# Shaping a minibinder against YecD

The target is the isochorismatase family protein YecD, or a domain of it: MSRALILIDIQEGMDSPLWGARNNPDAEHNAARLLSRFRDAGAPLFHVYHLSTRATSPLHPDNGGTKIKAIVAPRDGEPVYSKQTNSAFIGTALESDLRKAGVTGVVIAGLSTPQCISTSVRMAANLGFDTWLAHDACAAFETHADNSWSDGAPKMTADDIHRAEVSMLHGEFCRADSTDAILEALT

The starting binder has 64 residues: SNLTPEEQIKLLEAKIAANIRLEFKARDERDSGEISPEEAAKLTEEYVNAAFAAEERIKEIRRQ

The site spans a helical stretch of the target around E12 to L18 and the loop from A55 to G65. Binder helix 1 lies across both, while helix 2 meets target P17 and L18. All structures and binding effects described here are computed predictions, not laboratory measurements. Each variant is compared with its parent, the best design so far, and its edits are kept only if it does better.

## Helix 1 between the target's helix and loop

Variant 1: What does F24W do, given that binder F24 rests against target E12, G13, S16, G64 and G65?

Result: Predicted binding is greatly reduced, and no reliable pose emerges. The larger ring may not fit with its present neighbours.

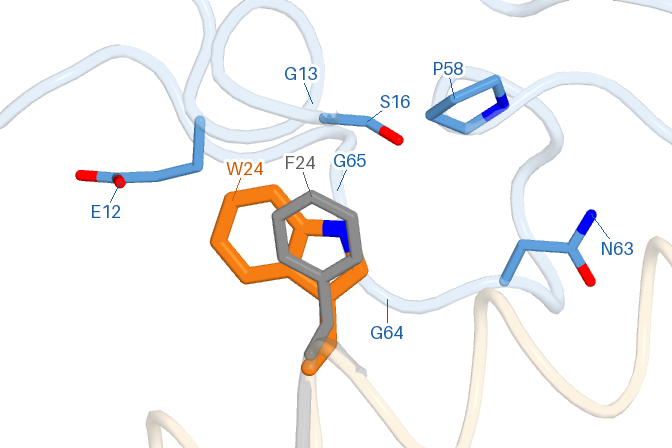
F24W overlaid on the parent's pose near target G13 and G64, with the old side chain gray, the new orange and target residues blue. The close-ups each come from a single predicted structure, whose polar contacts are dashed; some don't hold up in repeat predictions, and the text doesn't count them.

Variant 2: Binder A17 grazes target A55 and N63, while binder E39 has no lasting contact. How do A17S and E39T fare?

Result: A weaker binder is expected. S17 hydrogen-bonds to the target A55 backbone, but binder R21 loses its bonds to target D62 and N63, perhaps a poor trade.

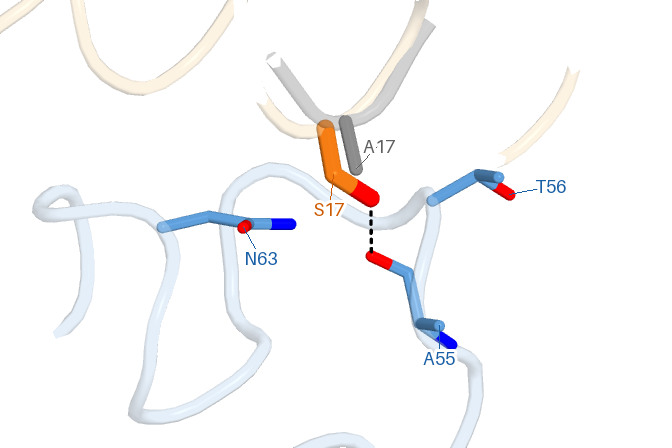
A17S beside target A55, T56 and N63.

Variant 3: What if A17S, beside the target loop, is paired with F24W, between that loop and the helical stretch?

Result: Predicted binding is sharply reduced, with no dependable placement. Serine apparently does not help accommodate the tryptophan.

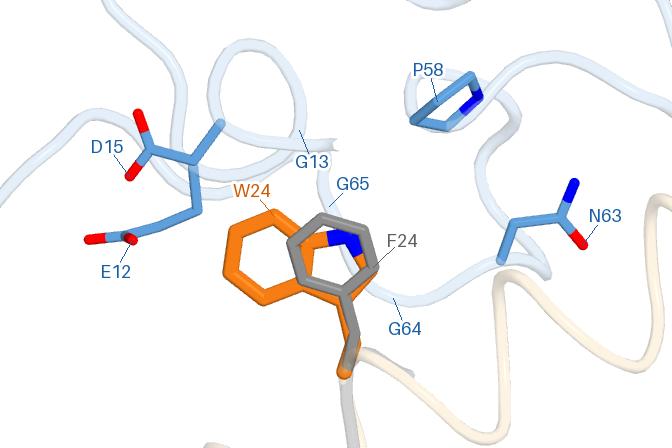
F24W overlaid on the parent's pose near target G13, D15 and N63.

Variant 4: Binder E23 touches and hydrogen-bonds to target S16. What happens when E23M joins A17S and F24W?

Result: Predicted binding is improved, and all three edits are kept. M23 lies against target P17 and L18, and binder T44 now reaches that proline. Binder S17 hydrogen-bonds to target N63, which binder R21 releases. W24 bonds to the same asparagine's backbone and contacts target G13, D15 and S16.

Only E23M separates this from variant 3, so it makes the difference in this background. Its nonpolar packing may settle the helix where tryptophan can fit.

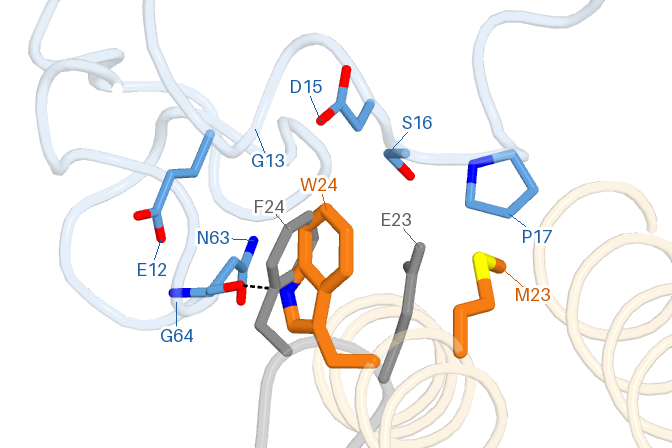
F24W and E23M near target G13, S16, P17 and N63.

## The face toward target P17, L18 and T56

Variant 5: What does M23P do to the methionine covering target P17 and L18?

Result: This is expected to be a much weaker binder, with no convincing pose. Proline lacks a backbone amide hydrogen and probably distorts helix 1.

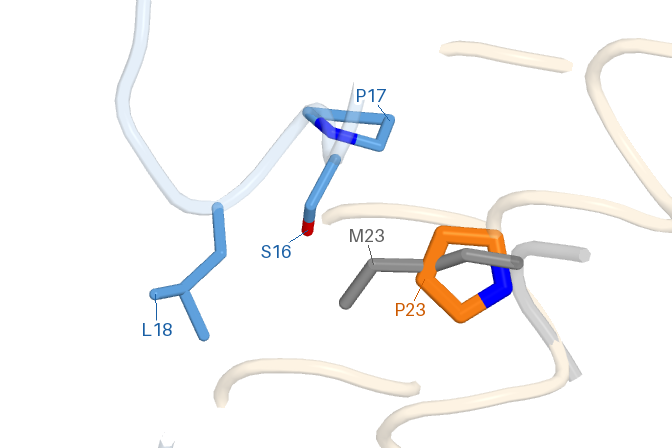
M23P beside target S16, P17 and L18.

Variant 6: Binder E13 touches target T56, and binder I20 sits among target L18, P58 and N63. What follows from E13G and I20V?

Result: Predicted binding is greatly reduced, and the pose is uncertain. Glycine may loosen the helix and valine may leave a gap, but their effects cannot be separated.

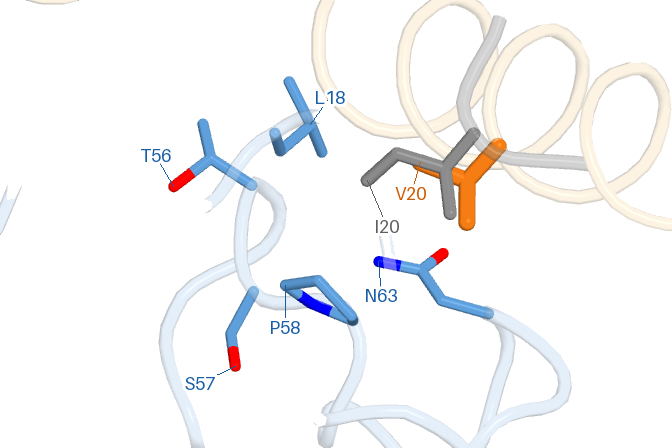
I20V among target L18, P58 and N63.

Variant 7: How do E13W and I20L fare at those same contacts?

Result: A far weaker binder is expected, and it cannot be placed reliably. Tryptophan's bulk or leucine's different branching could be responsible.

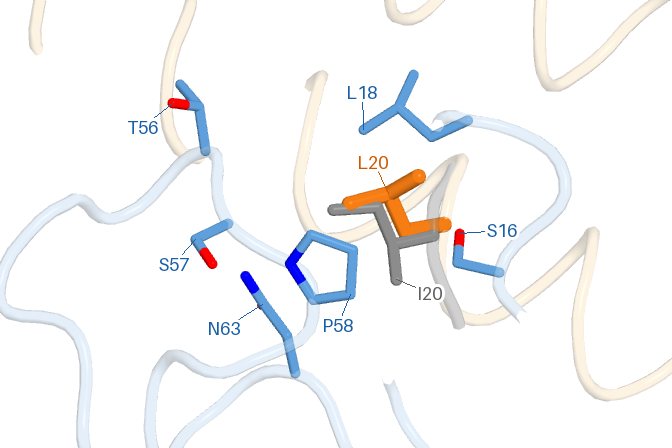
I20L overlaid on the parent's pose near target L18, P58 and N63.

Variant 8: Binder I20 and M23 both touch target L18. What comes of I20F with M23G?

Result: Predicted binding is strongly reduced. F20 keeps isoleucine's partners and adds target T56, but G23 makes no lasting contact and binder W24 loses target D15. Despite new contacts elsewhere, losing methionine's packing or crowding position 20 may cost too much.

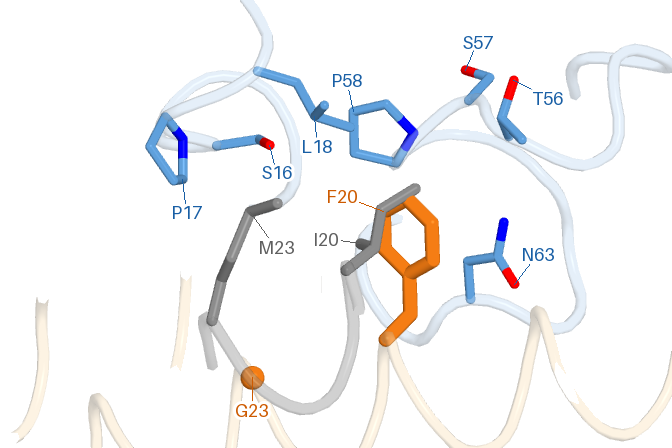
I20F and M23G near target P17, L18, T56 and P58.

## Around binder position 21

Variant 9: Binder R21 hydrogen-bonds to the backbone of target D62. What does R21D do?

Result: Predicted binding is greatly reduced, leaving no trustworthy pose. The two aspartates may repel each other.

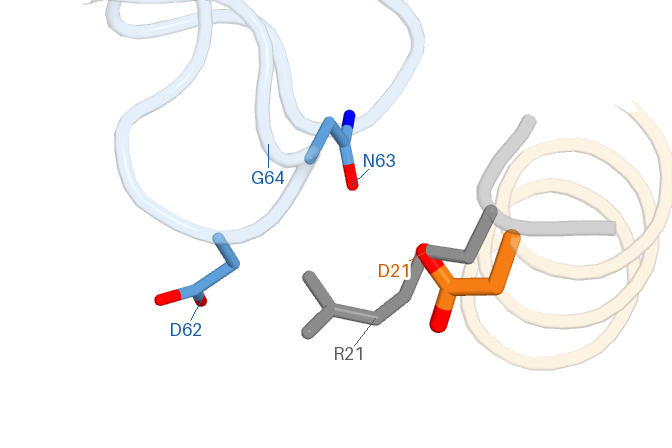
R21D overlaid on the parent's pose near target D62 and N63.

Variant 10: What if R21I replaces that same arginine, together with E39T away from the interface?

Result: A stronger binder is expected, and both edits carry forward. I21 gives up the hydrogen bond and rests against target N63. T39 makes no lasting contact, so isoleucine is the likelier contributor, though it is not tested alone.

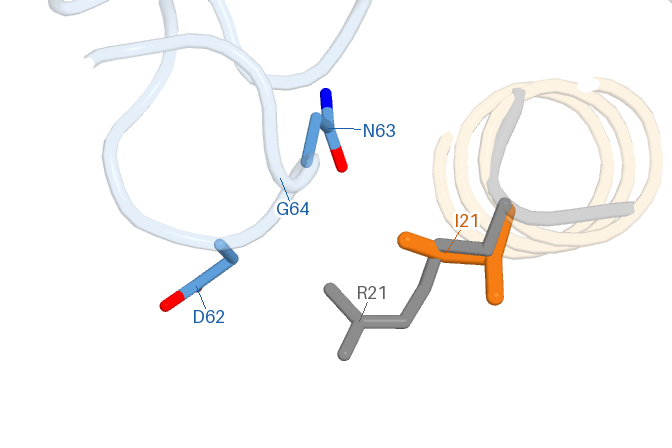
R21I beside target D62, N63 and G64.

Variant 11: Binder R27 has no regular partner on the target. How does R27Y fare?

Result: Predicted binding is sharply reduced, and no clear pose is found. The contacts do not explain why.

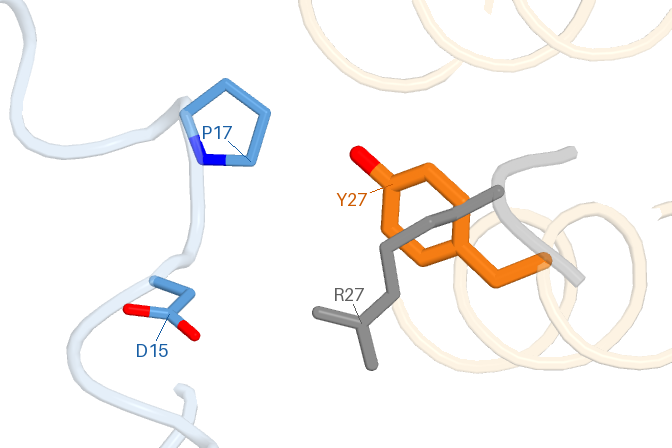
R27Y near target D15 and P17.

Variant 12: What does I21N do where isoleucine leans on target N63?

Result: This is expected to be a weaker binder. N21 restores the hydrogen bond to the target D62 backbone, suggesting that nonpolar packing is worth more here, or that asparagine suits the helix less well.

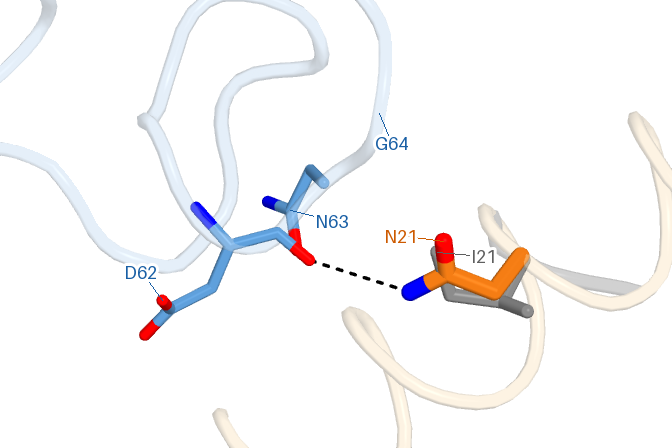
I21N beside target D62, N63 and G64.

Variant 13: Binder N19 does not consistently touch the target. What is the effect of N19L?

Result: Predicted binding is improved, and L19 joins the parent. It also stays clear of the target, and binder E13 loses a contact with target A55, so the contacts do not explain the gain. Leucine may stabilize the binder's own helix.

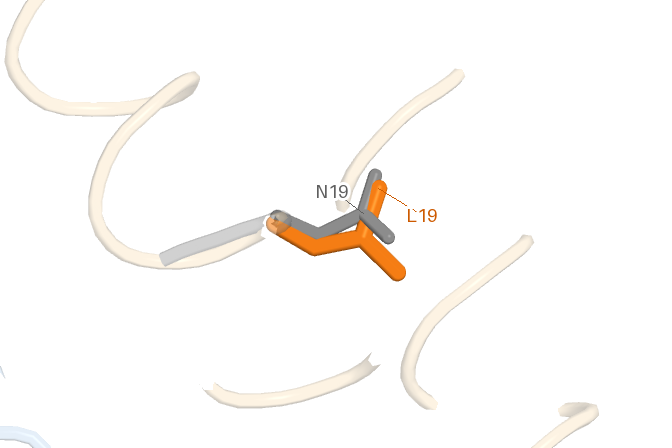
N19L, with no target residue close enough to draw.

## Both helices around target L18 and T56

Variant 14: Binder I16 touches target T56, and binder I20 spans target L18, P58 and N63. What do I16V and I20S do?

Result: Predicted binding is reduced. V16 still meets target T56, and binder E13 and E55 gain loop contacts, but S20 retains only target N63. The lost nonpolar packing is the likely cost.

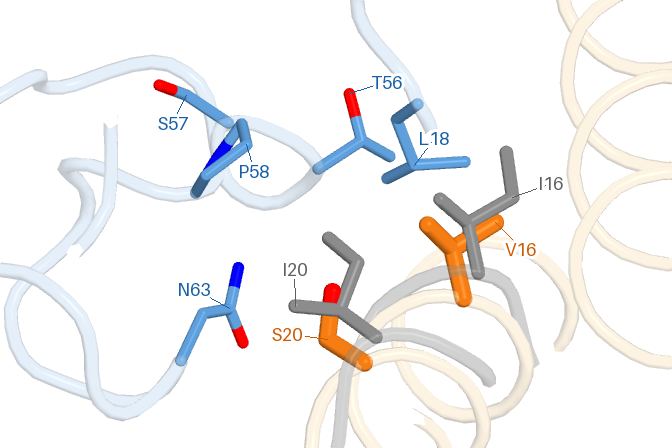
I20S and I16V near target L18, T56, P58 and N63.

Variant 15: Binder E13 rests on target T56, which binder E55 only brushes. How do E13S and E55Q fare?

Result: Predicted binding is essentially unchanged, so the parent stays. Both new residues only skim the target, while binder K59 forms a salt bridge with target D146. Gain and loss may cancel.

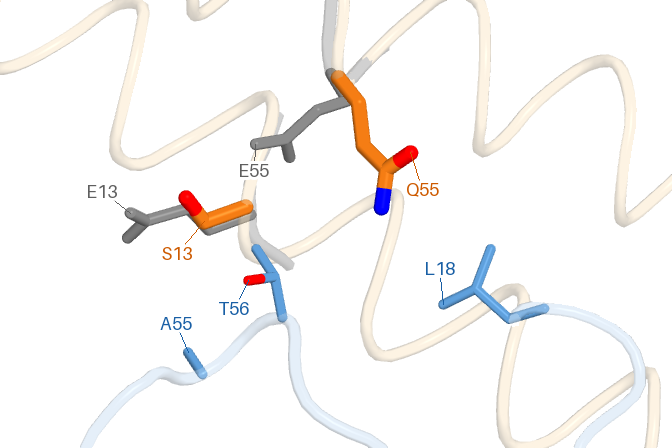
E13S and E55Q near target L18, A55 and T56.

Variant 16: Binder M23 covers target P17 and L18, and binder F52 also meets that leucine. What about M23L with F52D?

Result: Binding is expected to be about the same, and neither edit is kept. L23 preserves methionine's contacts, while D52 disengages. New contacts may compensate, including binder V48 with target L18 and a salt bridge from binder E55 to target R54.

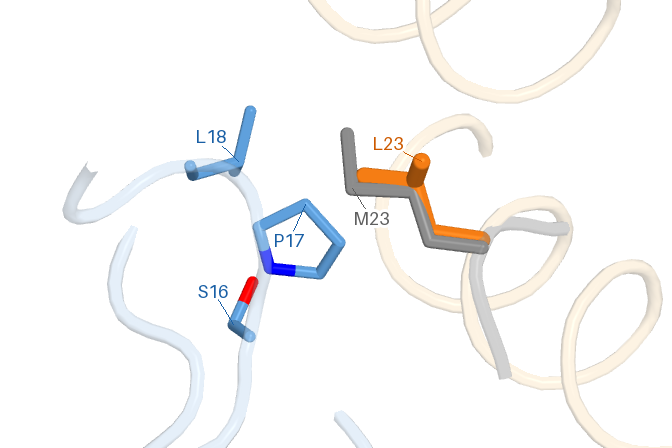
M23L beside target S16, P17 and L18.

Variant 17: With binder I16 on target T56 and binder F52 on target L18, what do I16V and F52Y bring?

Result: Predicted binding is improved, and both edits are kept. V16 holds its contact, while Y52 both packs against target L18 and hydrogen-bonds to its backbone. Binder K59 again pairs with target D146. Tyrosine's hydroxyl plausibly helps, although neither edit is isolated.

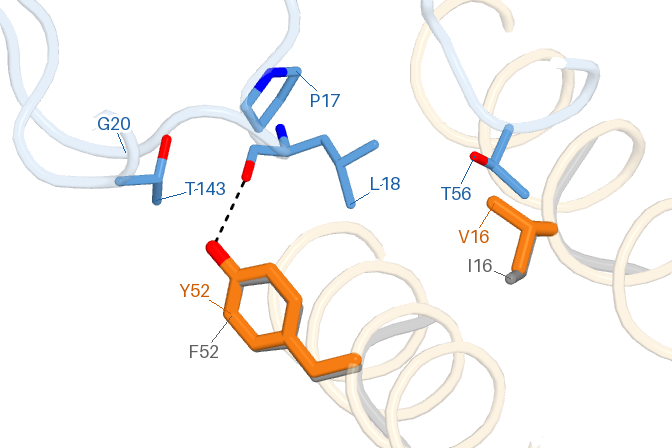
F52Y and I16V near target P17, L18 and T56.

## The whole interface

Variant 17 is the best design overall and is expected to be a much stronger binder than the start. It carries I16V, A17S, N19L, R21I, E23M, F24W, E39T and F52Y.

Its sequence is: SNLTPEEQIKLLEAKVSALIILMWKARDERDSGEISPETAAKLTEEYVNAAYAAEERIKEIRRQ

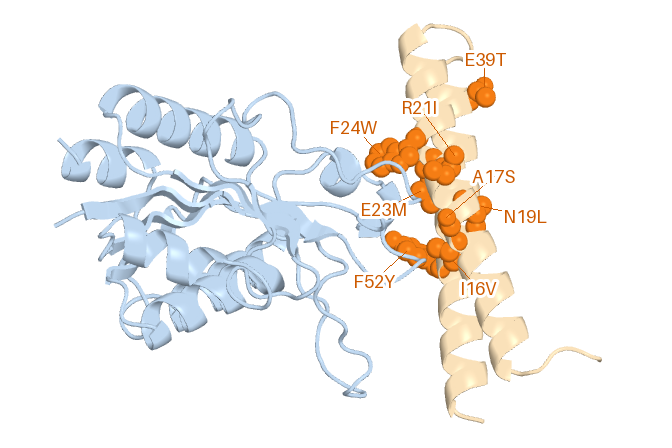
The final complex, with the target pale blue, the binder pale orange and side chains that differ from the start as orange spheres.

The predictions favor nonpolar cover for target P17 and L18, supplied by binder I20, M23, V48 and Y52. Position 20 seems to want isoleucine, although every alternative comes with a second edit. Leucine can make the same contacts at 23, and tyrosine at 52 adds a backbone hydrogen bond.

Around target N63, they favor isoleucine at binder position 21 and hydrogen bonds from binder S17 and W24, a pair that succeeds only once E23M is present. Binder E13 and V16 cover target T56, binder K59 pairs with target D146, and leucine is preferred at 19 despite making no contact.

They disfavor aspartate or asparagine at 21, tyrosine at 27, and variants that put proline or glycine into the binding face of helix 1.